# Mutating an antibody Fv against a glutaredoxin

The target was a glutaredoxin from the Terrabacteria group.

Target sequence: MDNLKLYVSTVCPFCKKVERFIKKNNIEGIEITNIDFNSDARDVLVEKGGKKQVPALDLGNKIMYESDDIIDFLGNRE

Starting Fv, numbered sequentially along each chain: VH: QVQLVQSGAEVKKPGASVKVSCKASGYDFLTYAIHWVRQAPGQGLEWMGRILPINGNTKYAPRLQDRVTMTRDTSTSTVYMELSSLRSEDTAVYYCARRFSHGDGSDLVWGQGTTVTVSS VL: DVVMTQSPLSLPVTLGQPASISCKSSQSVVDDYGITSLNWFQQRPGQSPRRLIYKASNRDSGVPDRFSGSGSGTDFTLKISRVEAEDVGVYYCMQLMGRSFTFGQGTRLEIK

The two are predicted to dock like this:
Amino acid sequence: MDNLKLYVSTVCPFCKKVERFIKKNNIEGIEITNIDFNSDARDVLVEKGGKKQVPALDLGNKIMYESDDIIDFLGNRE
Amino acid sequence: QVQLVQSGAEVKKPGASVKVSCKASGYDFLTYAIHWVRQAPGQGLEWMGRILPINGNTKYAPRLQDRVTMTRDTSTSTVYMELSSLRSEDTAVYYCARRFSHGDGSDLVWGQGTTVTVSS
Amino acid sequence: DVVMTQSPLSLPVTLGQPASISCKSSQSVVDDYGITSLNWFQQRPGQSPRRLIYKASNRDSGVPDRFSGSGSGTDFTLKISRVEAEDVGVYYCMQLMGRSFTFGQGTRLEIK
Repeated sequence: MDNLKLYVSTVCPFCKKVERFIKKNNIEGIEITNIDFNSDARDVLVEKGGKKQVPALDLGNKIMYESDDIIDFLGNRE
Repeated sequence: QVQLVQSGAEVKKPGASVKVSCKASGYDFLTYAIHWVRQAPGQGLEWMGRILPINGNTKYAPRLQDRVTMTRDTSTSTVYMELSSLRSEDTAVYYCARRFSHGDGSDLVWGQGTTVTVSS
Repeated sequence: DVVMTQSPLSLPVTLGQPASISCKSSQSVVDDYGITSLNWFQQRPGQSPRRLIYKASNRDSGVPDRFSGSGSGTDFTLKISRVEAEDVGVYYCMQLMGRSFTFGQGTRLEIK
């Protein structure tokens, strides 16, 4: 399964919620990218998803924005 | 504009099943969970479950899990809720809803509701 | 599993008088980052619920200033300073964060 990409920003409580879920549940295959320090990643997020909202999970051809939907998806990925 | 449009009212006999549809528009259907909530006459809201359309994963309220099935059709951007072995206490308005989080608050976009009446 | 308990469940009020609705949760609705996920919704007859208050005390756009929310932790209050006829309906506290939704039982506000 290809690695998924999670877009975050520095001051983002919902991002921390998702990151904590990933760590606590030992979820692998997630590349975390902070868009405050990576304008190319920010541009990809906006192009694919249509908005600069974080956290956002890049599923390859689609972006998932709701943090609780991201957590549901990551927790049931099998 | 985000919209959830539900199928019309249903009248069913006890023991039958009902299948209510919820068609989504105005957003990427695959990447947002759809929740189902019902409200019996004069009663409060009861969460029934949710489906995540991208992979079809579901979670159901424990009280209903033996009787409820949620599915989706990705080609029509539609989710379905089927409740089997209907009883008179299943008479309710059934809503689909999607989270609409803006900033640090949570909100919902609701379907218009589908009245299901179970009578003999 | 969070349980939300509203009181009163039925609230007859004289037009122009104040109203107050309590919501108590079995566990804190404030997350690890200090975000309060307690919302107040209004449901008018024949309609789906609409948000009035988010994050316990923030009025949604277009909500009259006679509505106010307060509280923290597990104890929350919705107040209407002067009840108007259009306020008739059912009021719910709700938590919408997490994998499921949690609702209070609802408070039916009626003009007596």

All structures and effects described here came from comparing computed models of the interface, and none was measured.

## Heavy S101L

The starting Fv served as the first reference. Heavy S101 in CDR-H3, here changed to leucine, had hydrogen-bonded to target E66 through both backbone and side chain. The modelled interaction got much weaker. No reliable pose emerged, but leucine has no hydroxyl to offer a carboxylate, and that loss was the likely cause.

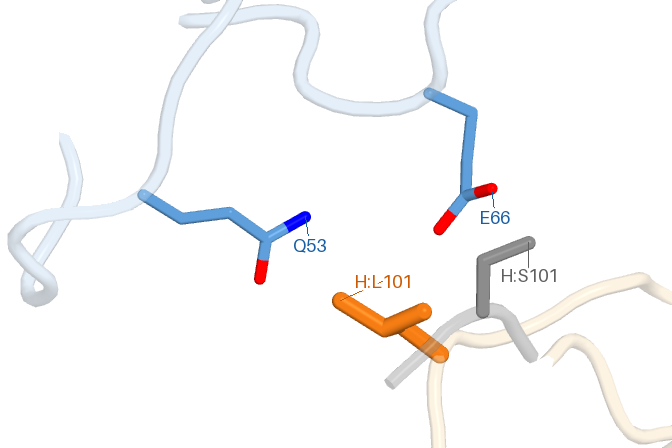
Heavy S101L beside target Q53 and E66, with the old side chain gray, the new one orange and target residues blue. Dashes in these pictures mark polar contacts in a single prediction; some don't hold up in repeat predictions, and the text doesn't count them.

## Heavy D28W + light Y33D

This design changed heavy D28 in CDR-H1, which formed a salt bridge with target K62, and light Y33 in CDR-L1, which lay against target P13 and K16. The pair was computed to be strongly unfavorable, and the Fv could not be placed with confidence. Losing either the charge pair or the aromatic packing could have been responsible.

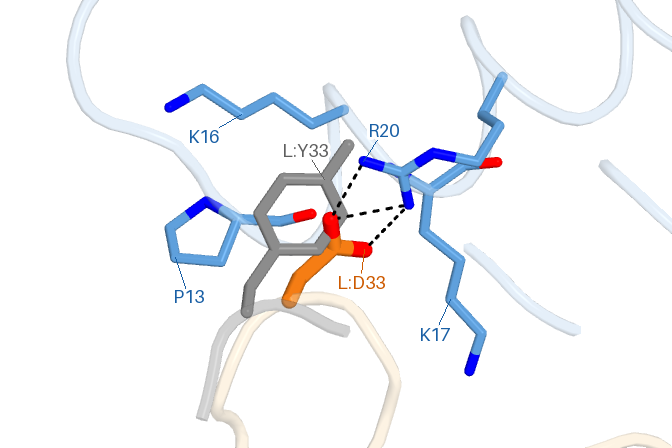
Light Y33D with target P13, K16, K17 and R20.

## Heavy I54N

Asparagine replaced heavy I54, a CDR-H2 residue resting on target L59 and F73. The modelled interface deteriorated sharply, leaving the binding geometry uncertain. A polar amide was probably a poor partner for this hydrophobic patch, since it would shed water without gaining hydrogen bonds in return.

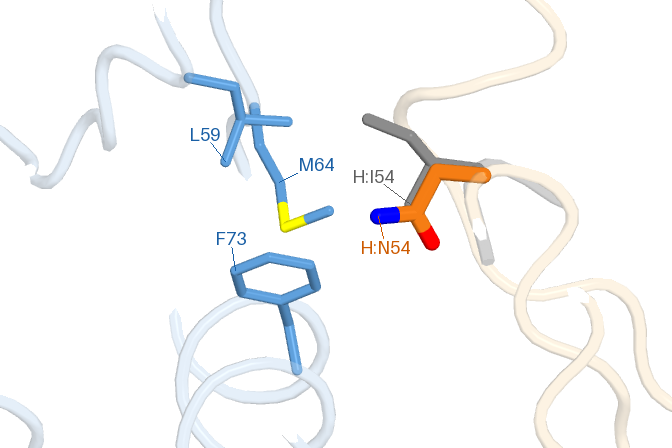
Heavy I54N near target L59, M64 and F73.

## Heavy D104T

Heavy D104 in CDR-H3, which only grazed target F14, became threonine. This design was far inferior by the score and had no dependable pose. So marginal a contact did not explain the result; the lost charge or the added β-branch may have disturbed the loop.

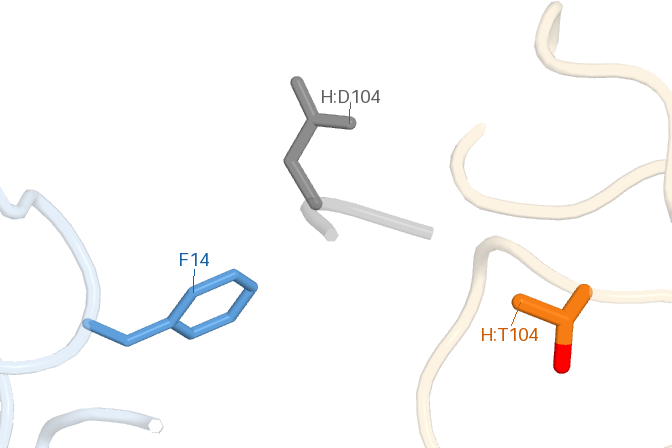
Heavy D104T laid onto the reference pose, next to target F14.

## Heavy S101Y

Tyrosine took the place of heavy S101, the serine hydrogen-bonded to target E66. The modelled interaction weakened greatly, and the prediction settled on no clear arrangement. Tyrosine has a hydroxyl, but carries it much farther from the backbone. Together with the leucine result, this suggested that the site needed a small side chain with its polar group close in.

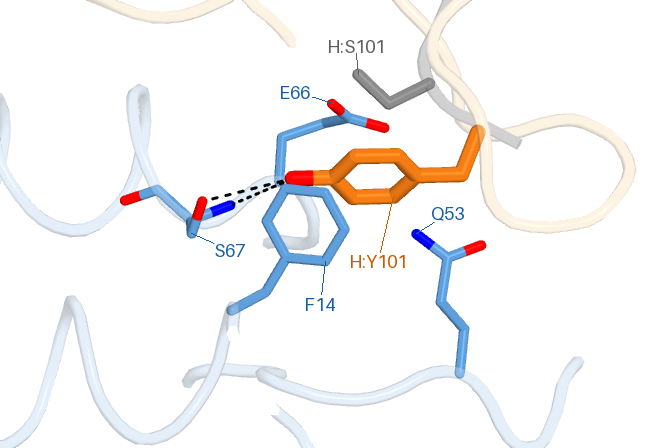
Heavy S101Y among target F14, Q53, E66 and S67.

## Heavy R99T

Heavy R99 in CDR-H3, mutated here to threonine, had run along target E66 and D68 and formed a salt bridge with D69. The mutation was computed to be highly unfavorable. The new contacts could not be read reliably, but a short, neutral side chain presumably could neither reach this acidic cluster nor offset its charge.

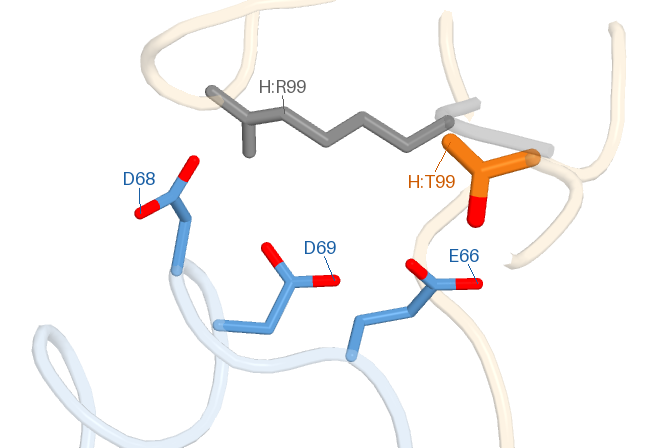
Heavy R99T with target E66, D68 and D69.

## Heavy L52Q

In CDR-H2, glutamine replaced heavy L52, which had packed against target M64 and F73. The modelled interface improved, and this design became the reference. Heavy Q52 gave up that packing and hydrogen-bonded to the backbone of target D72. The position seemed to lie at the edge of the hydrophobic patch, where a longer side chain could find a polar partner.

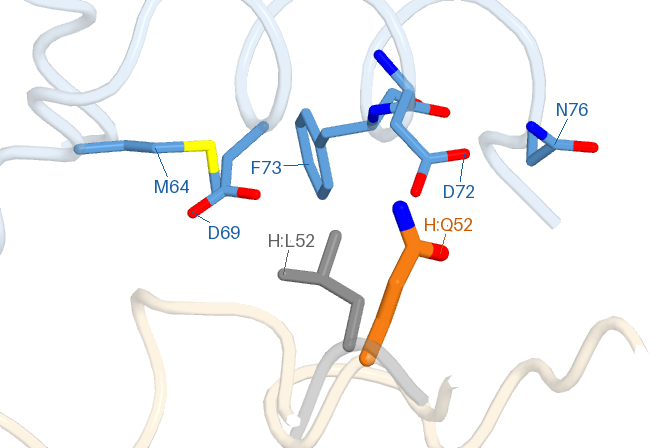
Heavy L52Q among target M64, D69, D72, F73 and N76.

## Heavy Q52K + light I35F

The new heavy Q52, bonded to the target D72 backbone, became lysine, while light I35 in CDR-L1, seated on target P13 and F14, became phenylalanine. By the score the design was markedly inferior, with no trustworthy pose, so the reference kept its glutamine. A charge beside the hydrophobic patch or a ring crowding target F14 might each have done harm, but their effects could not be separated.

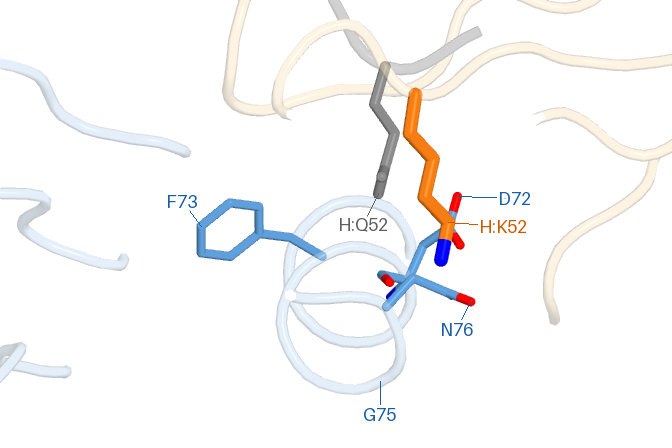
Heavy Q52K superimposed on the reference pose, with target D72, F73, G75 and N76.

## Heavy T31V + light R99S

Valine replaced heavy T31 in CDR-H1, and serine replaced light R99 in CDR-L3. The threonine had contacted target K62, I63 and M64 and hydrogen-bonded to the I63 backbone; the arginine had leaned on target D72. The modelled interaction got stronger, and both mutations joined heavy L52Q in the reference.

Heavy V31 kept the packing without the hydrogen bond, and light S99 hydrogen-bonded to target D72 and N76. Elsewhere, heavy Q52 gained contact with target F73, and heavy K59 a hydrogen bond to target N76. The smaller serine may have let this target helix settle closer, although neither mutation was tested alone.

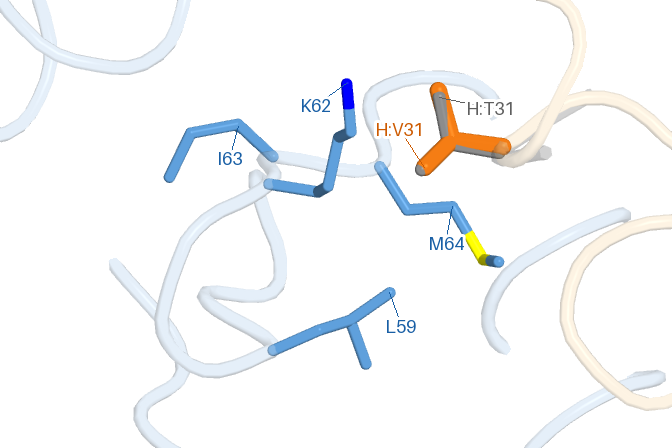
Heavy T31V beside target L59, K62, I63 and M64.

## Light S99I

Light S99, with its hydrogen bonds to target D72 and N76, was changed to isoleucine. The modelled interface deteriorated, and serine stayed. Isoleucine touched target D72 without those bonds, and the contacts of heavy Q52 with target F73 and heavy K59 with target N76 also disappeared. This pointed to a small polar residue here supporting the neighboring contacts as well as its own.

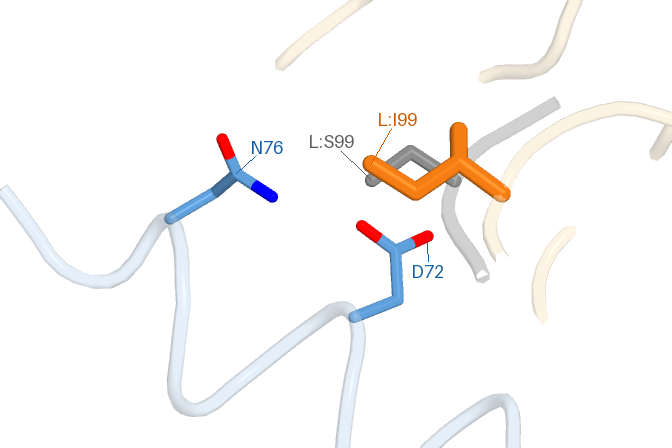
Light S99I with target D72 and N76.

## Light I35L

Light I35, lying against target P13 and F14, was exchanged for its isomer leucine. The score was essentially unchanged, and the reference kept isoleucine. Leucine contacted only target F14, and light D32 lost its packing against target R20. Either aliphatic shape apparently covered F14 well enough.

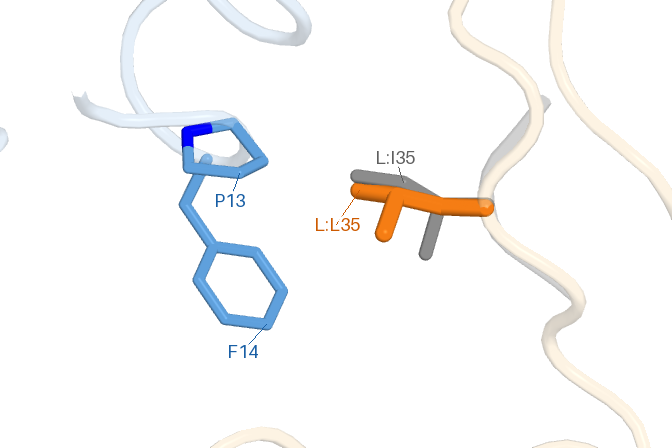
Light I35L next to target P13 and F14.

## Heavy Q52F

Heavy Q52, by now resting against target F73, was mutated to phenylalanine. The change was computed to be favorable and was carried into the reference. The ring packed across target M64, D69, D72 and F73, although hydrogen bonds were lost between heavy K59 and target N76 and between the light G98 backbone and target D68. Broader packing probably outweighed those losses: phenylalanine reached both the hydrophobic residues that leucine had touched and the stretch of helix that glutamine had found.

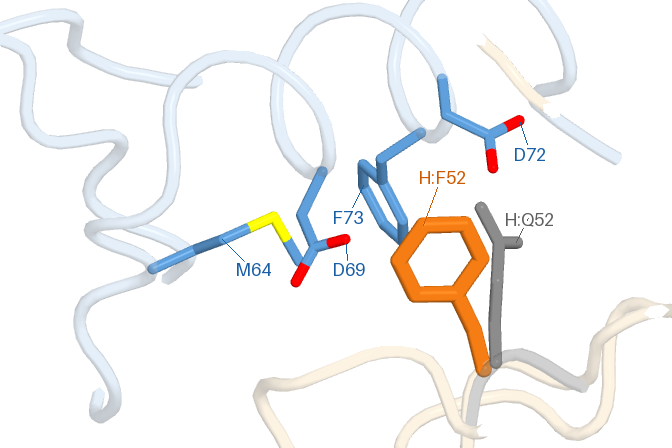
Heavy Q52F among target M64, D69, D72 and F73.

## Heavy D104Y

Tyrosine replaced heavy D104, which in this reference sat against target F14. The modelled interaction stayed about as strong, and the mutation was not kept. Tyrosine met the same phenylalanine and found no new partner. The negative charge thus seemed dispensable here, hinting that threonine's earlier problem had been its shape, though the two were tested in different backgrounds.

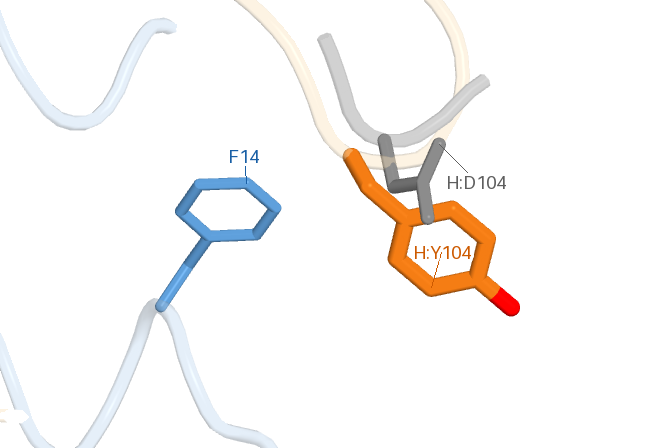
Heavy D104Y beside target F14.

## Light L96F

Light L96 in CDR-L3, in only glancing contact with target D68, became phenylalanine. The mutation was computed to be about neutral, so leucine remained. The ring likewise just brushed D68, suggesting a position too peripheral for added bulk to matter.

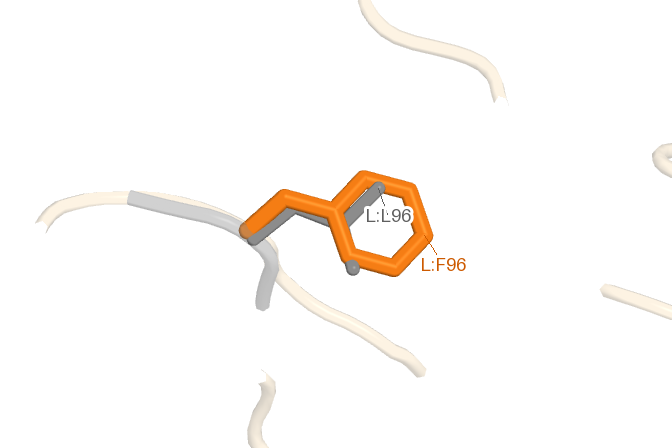
Light L96F, with no target residue near enough to be drawn.

## Heavy R99K

Lysine replaced heavy R99, which still lay along target E66 and D68 and paired with D69. The modelled interaction became far weaker, and arginine was retained. Lysine only skimmed these acidic residues and made no salt bridge, and a new contact between light Y33 and target P13 did not compensate. Positive charge alone appeared insufficient; as threonine had also suggested, the site probably needed arginine's reach and its flat, hydrogen-bonding guanidinium group.

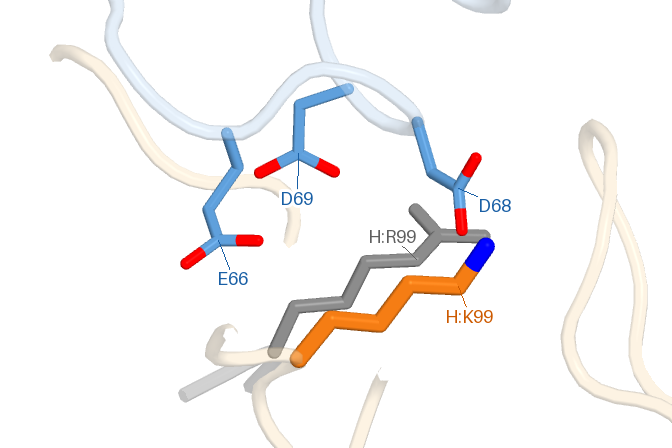
Heavy R99K with target E66, D68 and D69.

## The final design: heavy T31V + heavy L52F + light R99S

The best design carried heavy T31V + heavy L52F + light R99S, with the phenylalanine reached by way of glutamine. It was far superior to the starting Fv by the score, and its interface was predicted with confidence.

Final sequence: VH: QVQLVQSGAEVKKPGASVKVSCKASGYDFLVYAIHWVRQAPGQGLEWMGRIFPINGNTKYAPRLQDRVTMTRDTSTSTVYMELSSLRSEDTAVYYCARRFSHGDGSDLVWGQGTTVTVSS VL: DVVMTQSPLSLPVTLGQPASISCKSSQSVVDDYGITSLNWFQQRPGQSPRRLIYKASNRDSGVPDRFSGSGSGTDFTLKISRVEAEDVGVYYCMQLMGSSFTFGQGTRLEIK

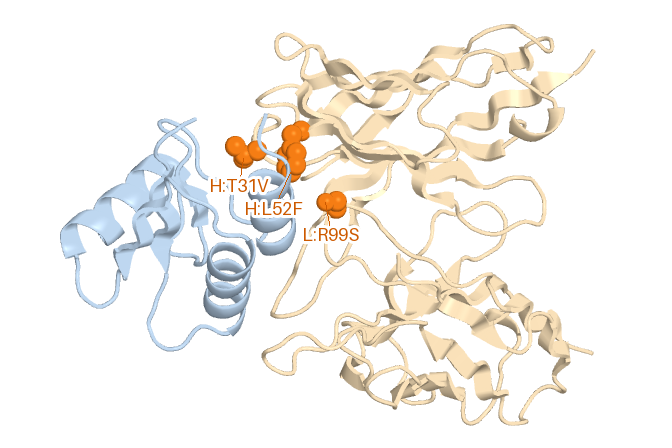
The whole final complex, with the target pale blue, the Fv pale orange and the side chains of heavy V31, heavy F52 and light S99 as orange spheres.

## What the predictions favored

The predictions favored precise polar partners for the target's acidic stretch: arginine at heavy 99 against target E66, D68 and D69, serine at heavy 101 for target E66, and a small hydrogen-bonding residue at light 99 for target D72 and N76. The adjoining target patch of L59, M64 and F73 was best served by nonpolar packing, with an aromatic ring at heavy 52 and isoleucine at heavy 54. Valine fitted at heavy 31, though its own contribution was not isolated.

Around these, the final model held salt bridges from heavy D28 to target K62, heavy R50 to target D72, and light D32 to target R20 and K24, while light Y33 and I35 covered the target helix from P13 to R20. Leucine at light 35, phenylalanine at light 96 and tyrosine at heavy 104 were tolerated without gain. The predictions argued against bulk at heavy 101, a polar residue at heavy 54, isoleucine at light 99, threonine at heavy 104, and replacing heavy R99, even with lysine.